Engineer: The target is a thioredoxin, a thiol reductase from Marivirga lumbricoides, and the binder is a 94-residue minibinder.

Target sequence: MIELTEDNLKEIVETNDMVMVQYGATWCGNCKITKPKFRRLGDENENIKFVYVDAEKLPNSRALAEVSNLPTFAGFRNGKLVNSVAGNKPSIITDLLNEVTNN

Starting binder: DFKYLNVNVRFDDEELEENKEYTADEISENDGFKKEELKEILKGFKSEKKRNKSILKELIKSKKKTKKDKEAIKLLKIAISNIDIIIDKIKKLL

In silico complex, binder last:
């Protein structure tokens, strides 16, 4: 899992076939629940780029998806947004991964 | 703006209760969380509570409240109450 420090998610999305993103913030409690789950899923799927983005600090990277609540998960394939989903339901991350890999 | 709308842009009363239930279930299962991860989650919710209280104070102080401002005040009060319940559950696990 990459914790993004530069506001360059667009470059990562354009240079990798499949990208999964968790948008969070330092004050977001649910983000701290989902972050270790997102990291573990990334470790299990090394062929896919998993990126953590602070949505408050990195506005250009946030703009690639519809981020109005946290956490929000976004999946990208071949440089295009496949879907973005907000919430903390257990299946959100895995369902989004399946959407990215099956499209 | 992102700062003021995070709580109220997506959630109504029903969604806030549903999100509370899922958060409580994830913490209660505890088979995926180390003690240090629980401490970080607790810090996160304490910080979120402070932020929500600060936004709530600003909205209550405003002399001209839109319909959206009044809805945000209602949702922030519910969110703060839900966060208190989650914090209490985490503390019992530590």

Where is the site?

Analyst: It covers target Trp27, the helix from Gly29 to Lys37, loops around Asn69 and Asn88, and Glu56 and Arg62. The binder meets it with its first two helices and adjoining loops. All structures and outcomes here come from computation, not experiment.

Engineer: What do Glu37→Tyr and Phe45→Tyr do in binder helix 2?

Analyst: The variant ranks far worse than the start. Phe45 originally rests against target Gly29, Asn30 and Ile33, while Glu37 grazes target Pro36 and Arg40. The variant cannot be placed reliably, so its contacts offer no explanation.

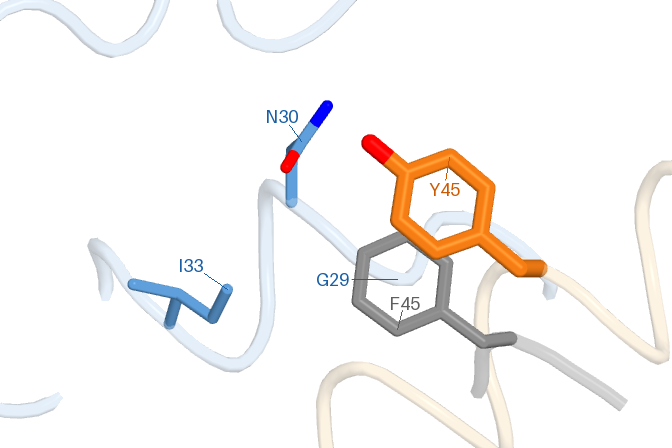
Phe45→Tyr, overlaid on the earlier pose, with the old side chain gray, the new one orange, and target Gly29, Asn30 and Ile33 blue. Dashes in these pictures mark polar contacts in a single prediction; only those that persist from model to model count as bonds in the text.

Engineer: And Glu40→Arg with Ile41→Leu, in the same helix?

Analyst: Predicted affinity falls sharply. Position 40 still skims target Lys32, and Leu41 keeps the packing against target Lys32 and Ile33, though binder Arg10 leaves target Asn69. Positive charge near a lysine or altered branching at 41 could be responsible, but neither is isolated.

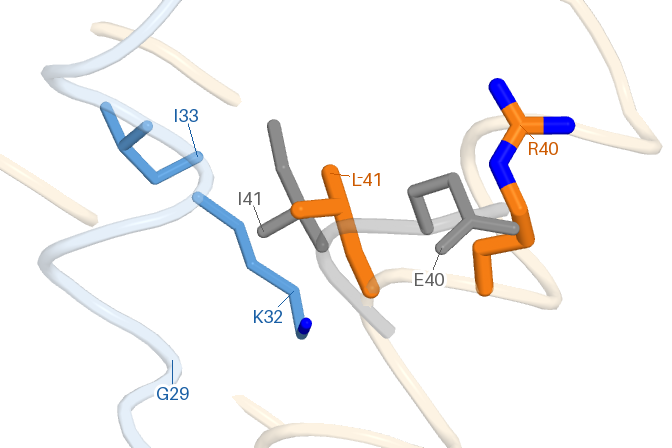
Ile41→Leu and Glu40→Arg beside target Gly29, Lys32 and Ile33.

Engineer: How about Asn6→Met and Phe33→Tyr in the binder's loops?

Analyst: The pair is predicted to be tolerated, ranking about level with the start. Met6 keeps the contact with target Trp27 and adds Leu70. Tyr33 stays on target Ile33, hydrogen-bonds to its backbone and reaches Pro36 and Lys37. The broader contact brings no evident benefit, so neither is kept.

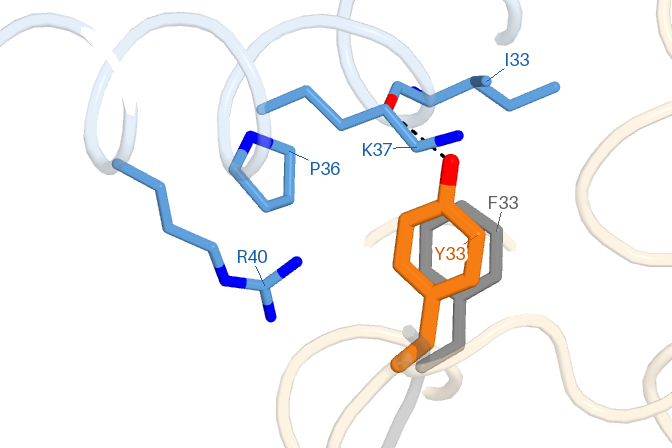
Phe33→Tyr with target Ile33, Pro36, Lys37 and Arg40.

Engineer: What does Glu15→Ala do in helix 1?

Analyst: It is predicted to be harmless, but gains nothing and is not adopted. Neither side chain has a lasting contact with the target, which probably explains the indifference.

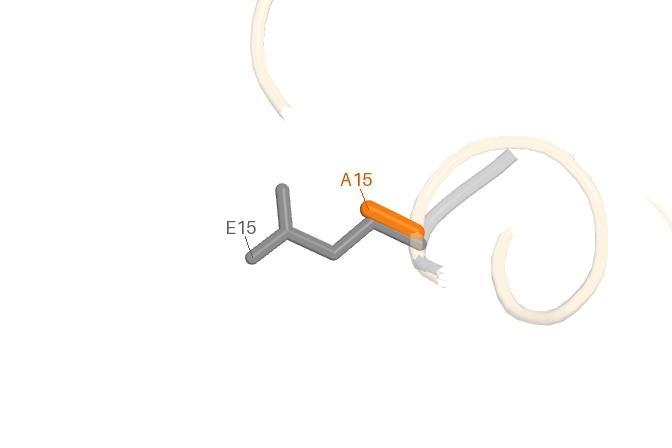
Glu15→Ala, with no target residue near enough to draw.

Engineer: And Ile27→Phe, further along that helix?

Analyst: It ranks about the same. Either side chain lies against target Ile33. Elsewhere, binder Phe11 leaves target Asn69, and binder Thr23 loses its hydrogen bonds to target Asn30 and Asn88. Why those losses cost so little is unclear. The start remains the running best.

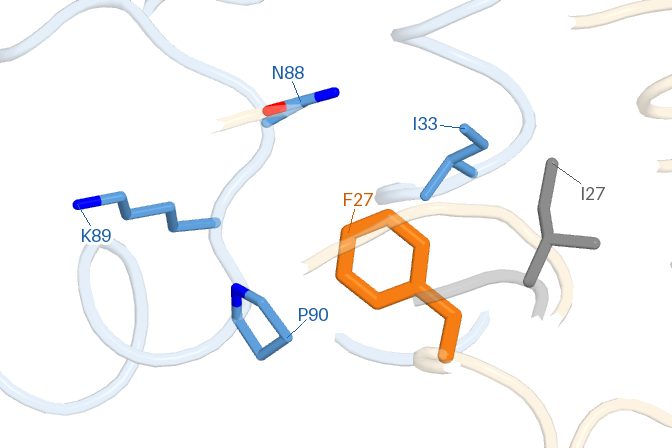
Ile27→Phe near target Ile33, Asn88, Lys89 and Pro90, with the old binder overlaid on the new pose.

Engineer: What happens with Phe45→Leu alone?

Analyst: It is predicted to be very damaging. The ring spans target Gly29, Asn30 and Ile33, whereas leucine reaches only Gly29. The binder shifts, and its Thr23 loses the bond to target Asn30. Glycine leaves the backbone exposed, and a broad, flat ring probably covers that surface better than a branched side chain.

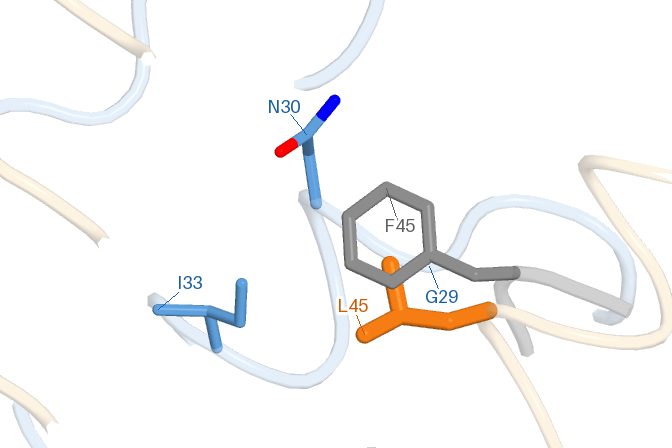
Phe45→Leu against target Gly29, Asn30 and Ile33.

Engineer: Suppose Phe45→Leu comes with Ser47→Ile, also in helix 2?

Analyst: That ranks far lower than the start too. Leu45 again meets only target Gly29. Ile47 lies against target Trp27 as serine does, but binder Glu48 loses its packing and backbone bond there. The larger hydrophobic residue does not compensate for the missing ring.

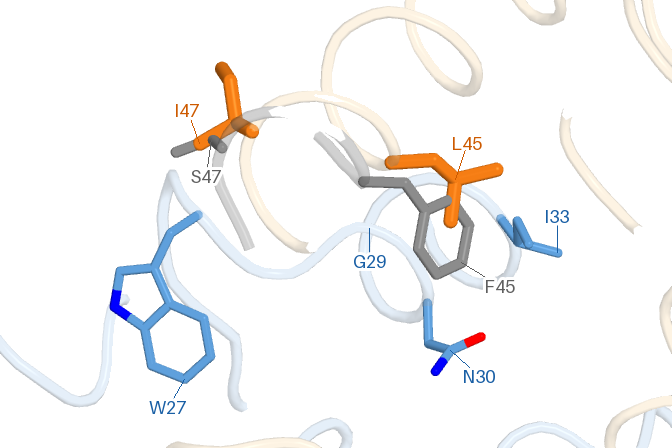
Phe45→Leu and Ser47→Ile with target Trp27, Gly29, Asn30 and Ile33.

Engineer: What about Glu37→Gln with Phe45→Gln?

Analyst: Predicted affinity falls steeply, and no dependable pose emerges. A flexible, polar amide is plausibly a poor replacement for a ring lying on target Gly29 and Ile33, although the substitution at 37 may contribute.

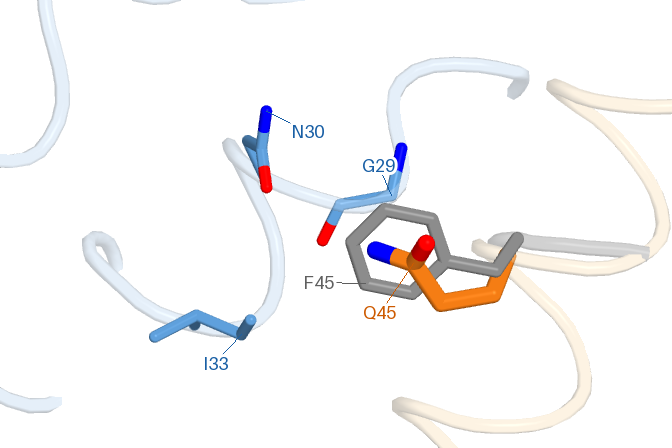
Phe45→Gln near target Gly29, Asn30 and Ile33.

Engineer: How do Arg10→Asn, in the opening loop, and Asn19→Glu, in helix 1, fare?

Analyst: This variant ranks better and becomes the running best. Where Asn19 only brushes target Asn88, Glu19 packs against it, makes a backbone hydrogen bond to it and also bonds to target Asn30, whose amide suits a carboxylate partner. Position 10 trades packing on target Asn69 for faint contact with Ser68 and Asn69. Glu19 looks the likelier contributor, but the substitutions are not separated, and both carry forward.

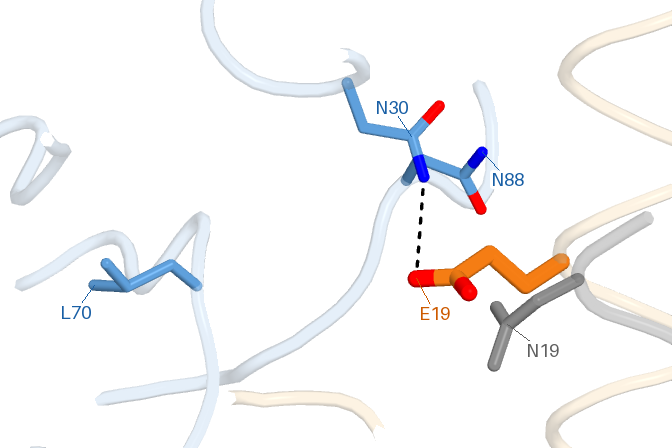
Asn19→Glu with target Asn30, Leu70 and Asn88.

Engineer: On that background, what does Phe33→Glu do in the loop between the helices?

Analyst: It ranks lower. Phe33 leans on target Ile33, while glutamate finds no stable partner. A charged group presumably cannot replace that hydrophobic contact.

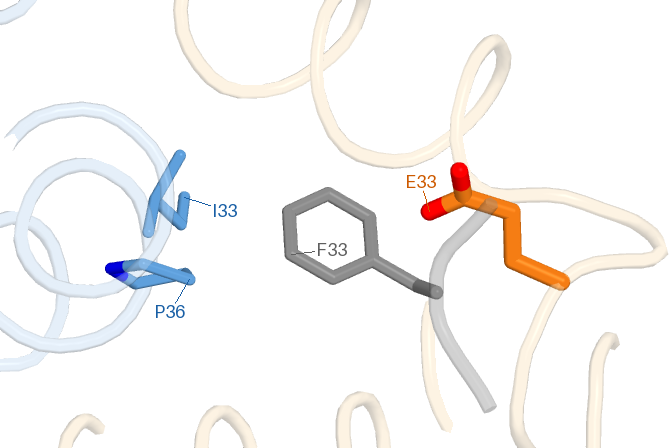
Phe33→Glu beside target Ile33 and Pro36.

Engineer: And Phe33→Leu with Glu48→Arg in helix 2?

Analyst: Together they are predicted to be very harmful. Leu33 loses hold of target Ile33. Glu48 has a backbone-to-backbone hydrogen bond with target Trp27 and bonds to the backbone of Gly29; arginine gives these up, though it still touches Trp27 and bonds to target Asn69. An acid may suit the exposed backbone amides where the target helix begins, but either substitution could drive the loss.

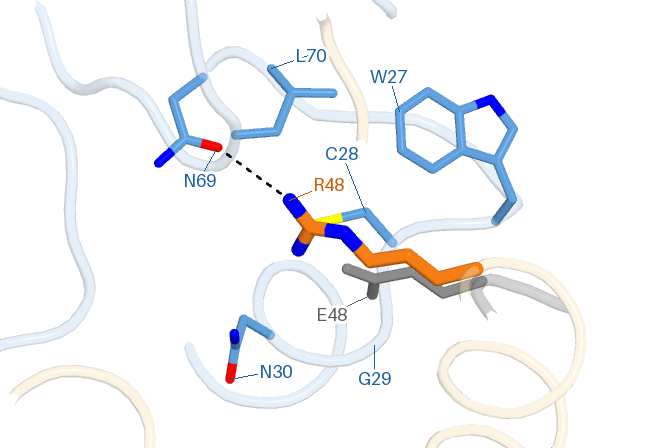
Glu48→Arg among target Trp27, Cys28, Gly29, Asn30, Asn69 and Leu70.

Engineer: What does Phe45→Tyr do by itself?

Analyst: Predicted affinity falls. Tyrosine keeps the packing on target Gly29, Asn30 and Ile33 and adds hydrogen bonds to Asn30 and its backbone. Perhaps burying the hydroxyl costs more than those bonds repay. Taken with leucine and glutamine, this suggests a preference for a ring that is entirely nonpolar.

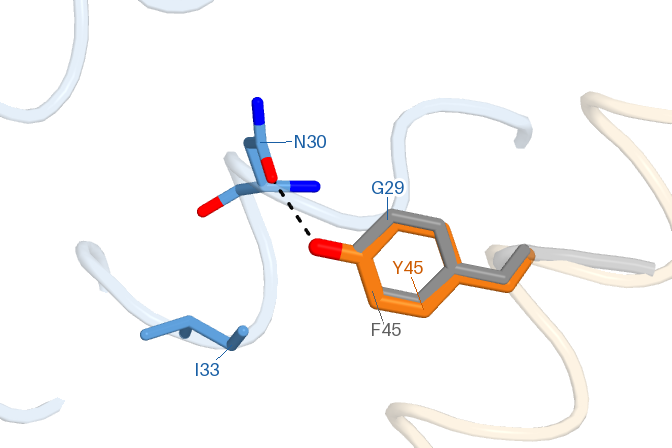
Phe45→Tyr against target Gly29, Asn30 and Ile33.

Engineer: How does Thr23→Arg in helix 1 compare?

Analyst: It ranks worse. Threonine hydrogen-bonds to target Asn30 and Asn88, while arginine merely grazes Asn30, and binder Glu19 loses its own bond to that residue. New contacts from the opening loop do not make up for this. A short hydroxyl side chain seems to fit between these asparagines better than a long, charged one.

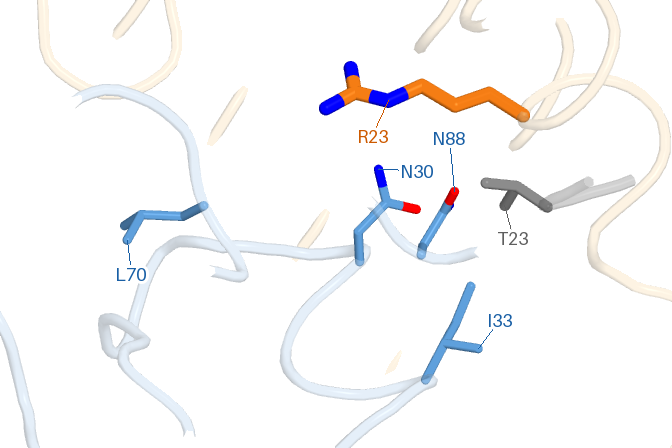
Thr23→Arg with target Asn30, Ile33, Leu70 and Asn88.

Engineer: What about Lys35→Arg in helix 2?

Analyst: It is predicted to be advantageous and joins the running best. Neither residue contacts the target consistently, and some packing is lost, by binder Glu19 on target Asn88 and binder Glu26 on target Lys37. The contacts do not explain the gain.

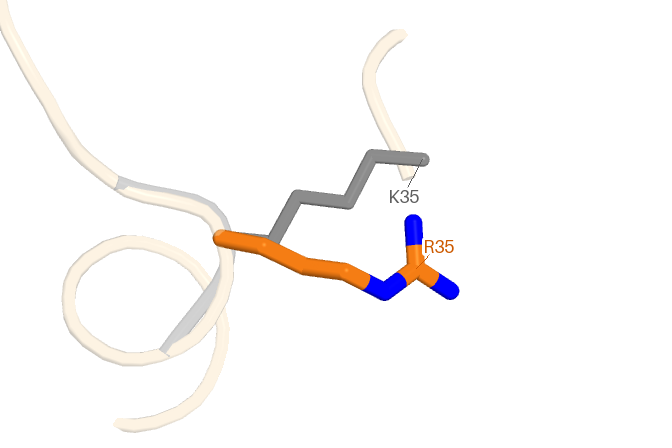
Lys35→Arg, with no target residue close enough to show.

Engineer: And Phe2→Lys with Asn8→Trp, both in the opening loop?

Analyst: The variant ranks far lower. Phe2 lies against target Glu56 and Arg62, and lysine keeps neither contact. Trp8 settles on target Asn69, which Asn8 hardly reaches. Exchanging a ring for a positive charge beside an arginine may be the cost, though the bulky tryptophan could also matter.

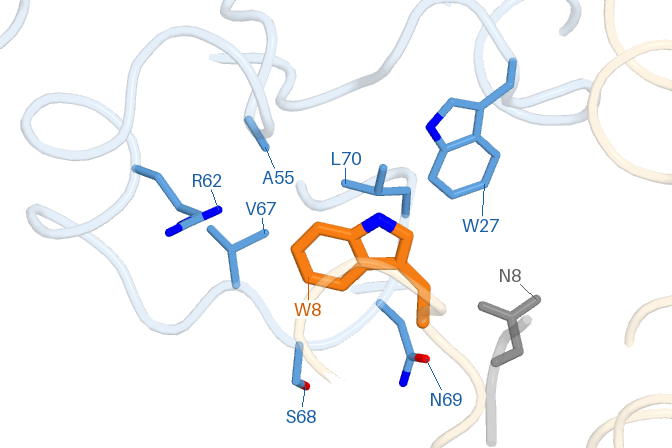
Asn8→Trp near target Trp27, Val67, Ser68, Asn69 and Leu70, with the old binder overlaid on the new pose.

Engineer: What comes of combining Thr23→Ile and Phe45→Leu?

Analyst: Predicted affinity falls a long way. Isoleucine lacks the hydroxyl that bonds to target Asn30 and Asn88, Leu45 reaches only target Gly29, and binder Glu19 loses its bond to target Asn30. Leu45 is already very damaging alone in the starting design, so the share due to Ile23 is unknown.

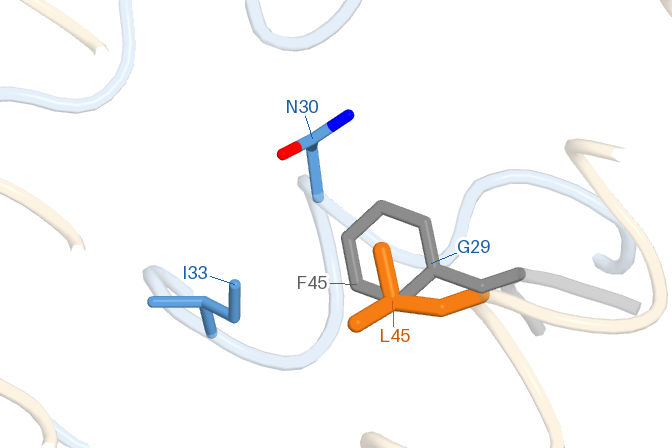
Phe45→Leu beside target Gly29, Asn30 and Ile33.

Engineer: How about Asn10→Arg with Tyr22→Glu in helix 1?

Analyst: They are predicted to be harmful. In the running best, Asn10 touches target Ser68 and bonds to its backbone, and arginine also bonds to that serine. Tyr22 covers target Asn88, Lys89 and Pro90, whereas glutamate retains only Lys89. Ring packing may matter more here than an opposite charge near the lysine, but the reversion at 10 clouds that reading.

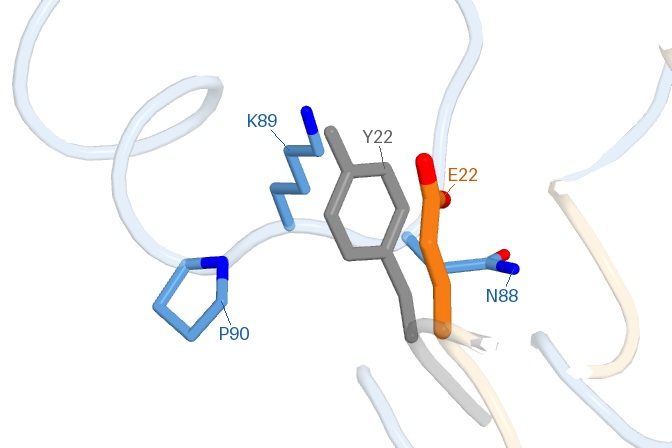
Tyr22→Glu with target Asn88, Lys89 and Pro90.

Engineer: And Glu26→Gly, in the same helix?

Analyst: It ranks far worse. Glu26 forms a salt bridge with target Lys37 and rests on target Ile33, and glycine does neither. Binder Asn10 and Glu19 also lose hydrogen bonds to target Ser68 and Asn88, respectively. Both the missing side chain and glycine's tendency to loosen helices could contribute.

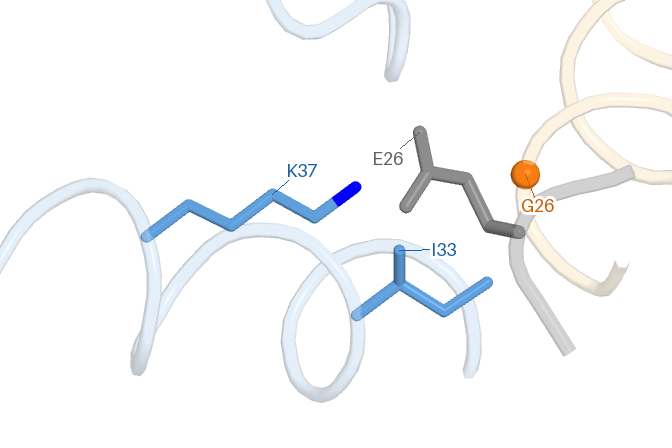
Glu26→Gly beside target Ile33 and Lys37.

Engineer: Which design is best overall?

Analyst: The one carrying Arg10→Asn, Asn19→Glu and Lys35→Arg. It ranks far better than the start, and its interface is predicted with confidence.

Final binder: DFKYLNVNVNFDDEELEEEKEYTADEISENDGFKREELKEILKGFKSEKKRNKSILKELIKSKKKTKKDKEAIKLLKIAISNIDIIIDKIKKLL

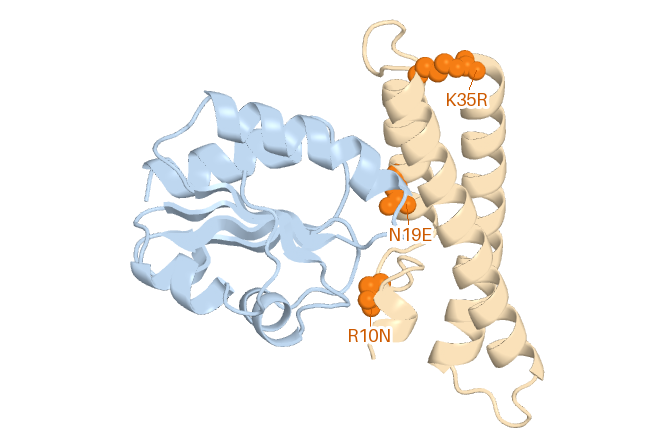
The final complex, with the target pale blue, the binder pale orange and the substituted side chains as orange spheres.

Engineer: So what does this target want from a binder?

Analyst: The predictions favor nonpolar rings against the target helix, with polar partners alongside. Single substitutions support binder Phe45 over target Gly29, Asn30 and Ile33, binder Phe33 on target Ile33, a small hydroxyl at 23 for target Asn30 and Asn88, and an acid at 26 for target Lys37. Tyrosine at 33 appears tolerated, and arginine at 35 is favored for no visible reason.

Paired substitutions give less certain support to binder Glu19 with Asn10, Glu48 by target Trp27 and Gly29, and aromatic residues at binder positions 2 and 22. The predictions argue against leucine or a polar group at 45, glutamate at 33, arginine at 23, glycine at 26, and Arg40 combined with Leu41. Extra contacts alone do not ensure higher predicted affinity.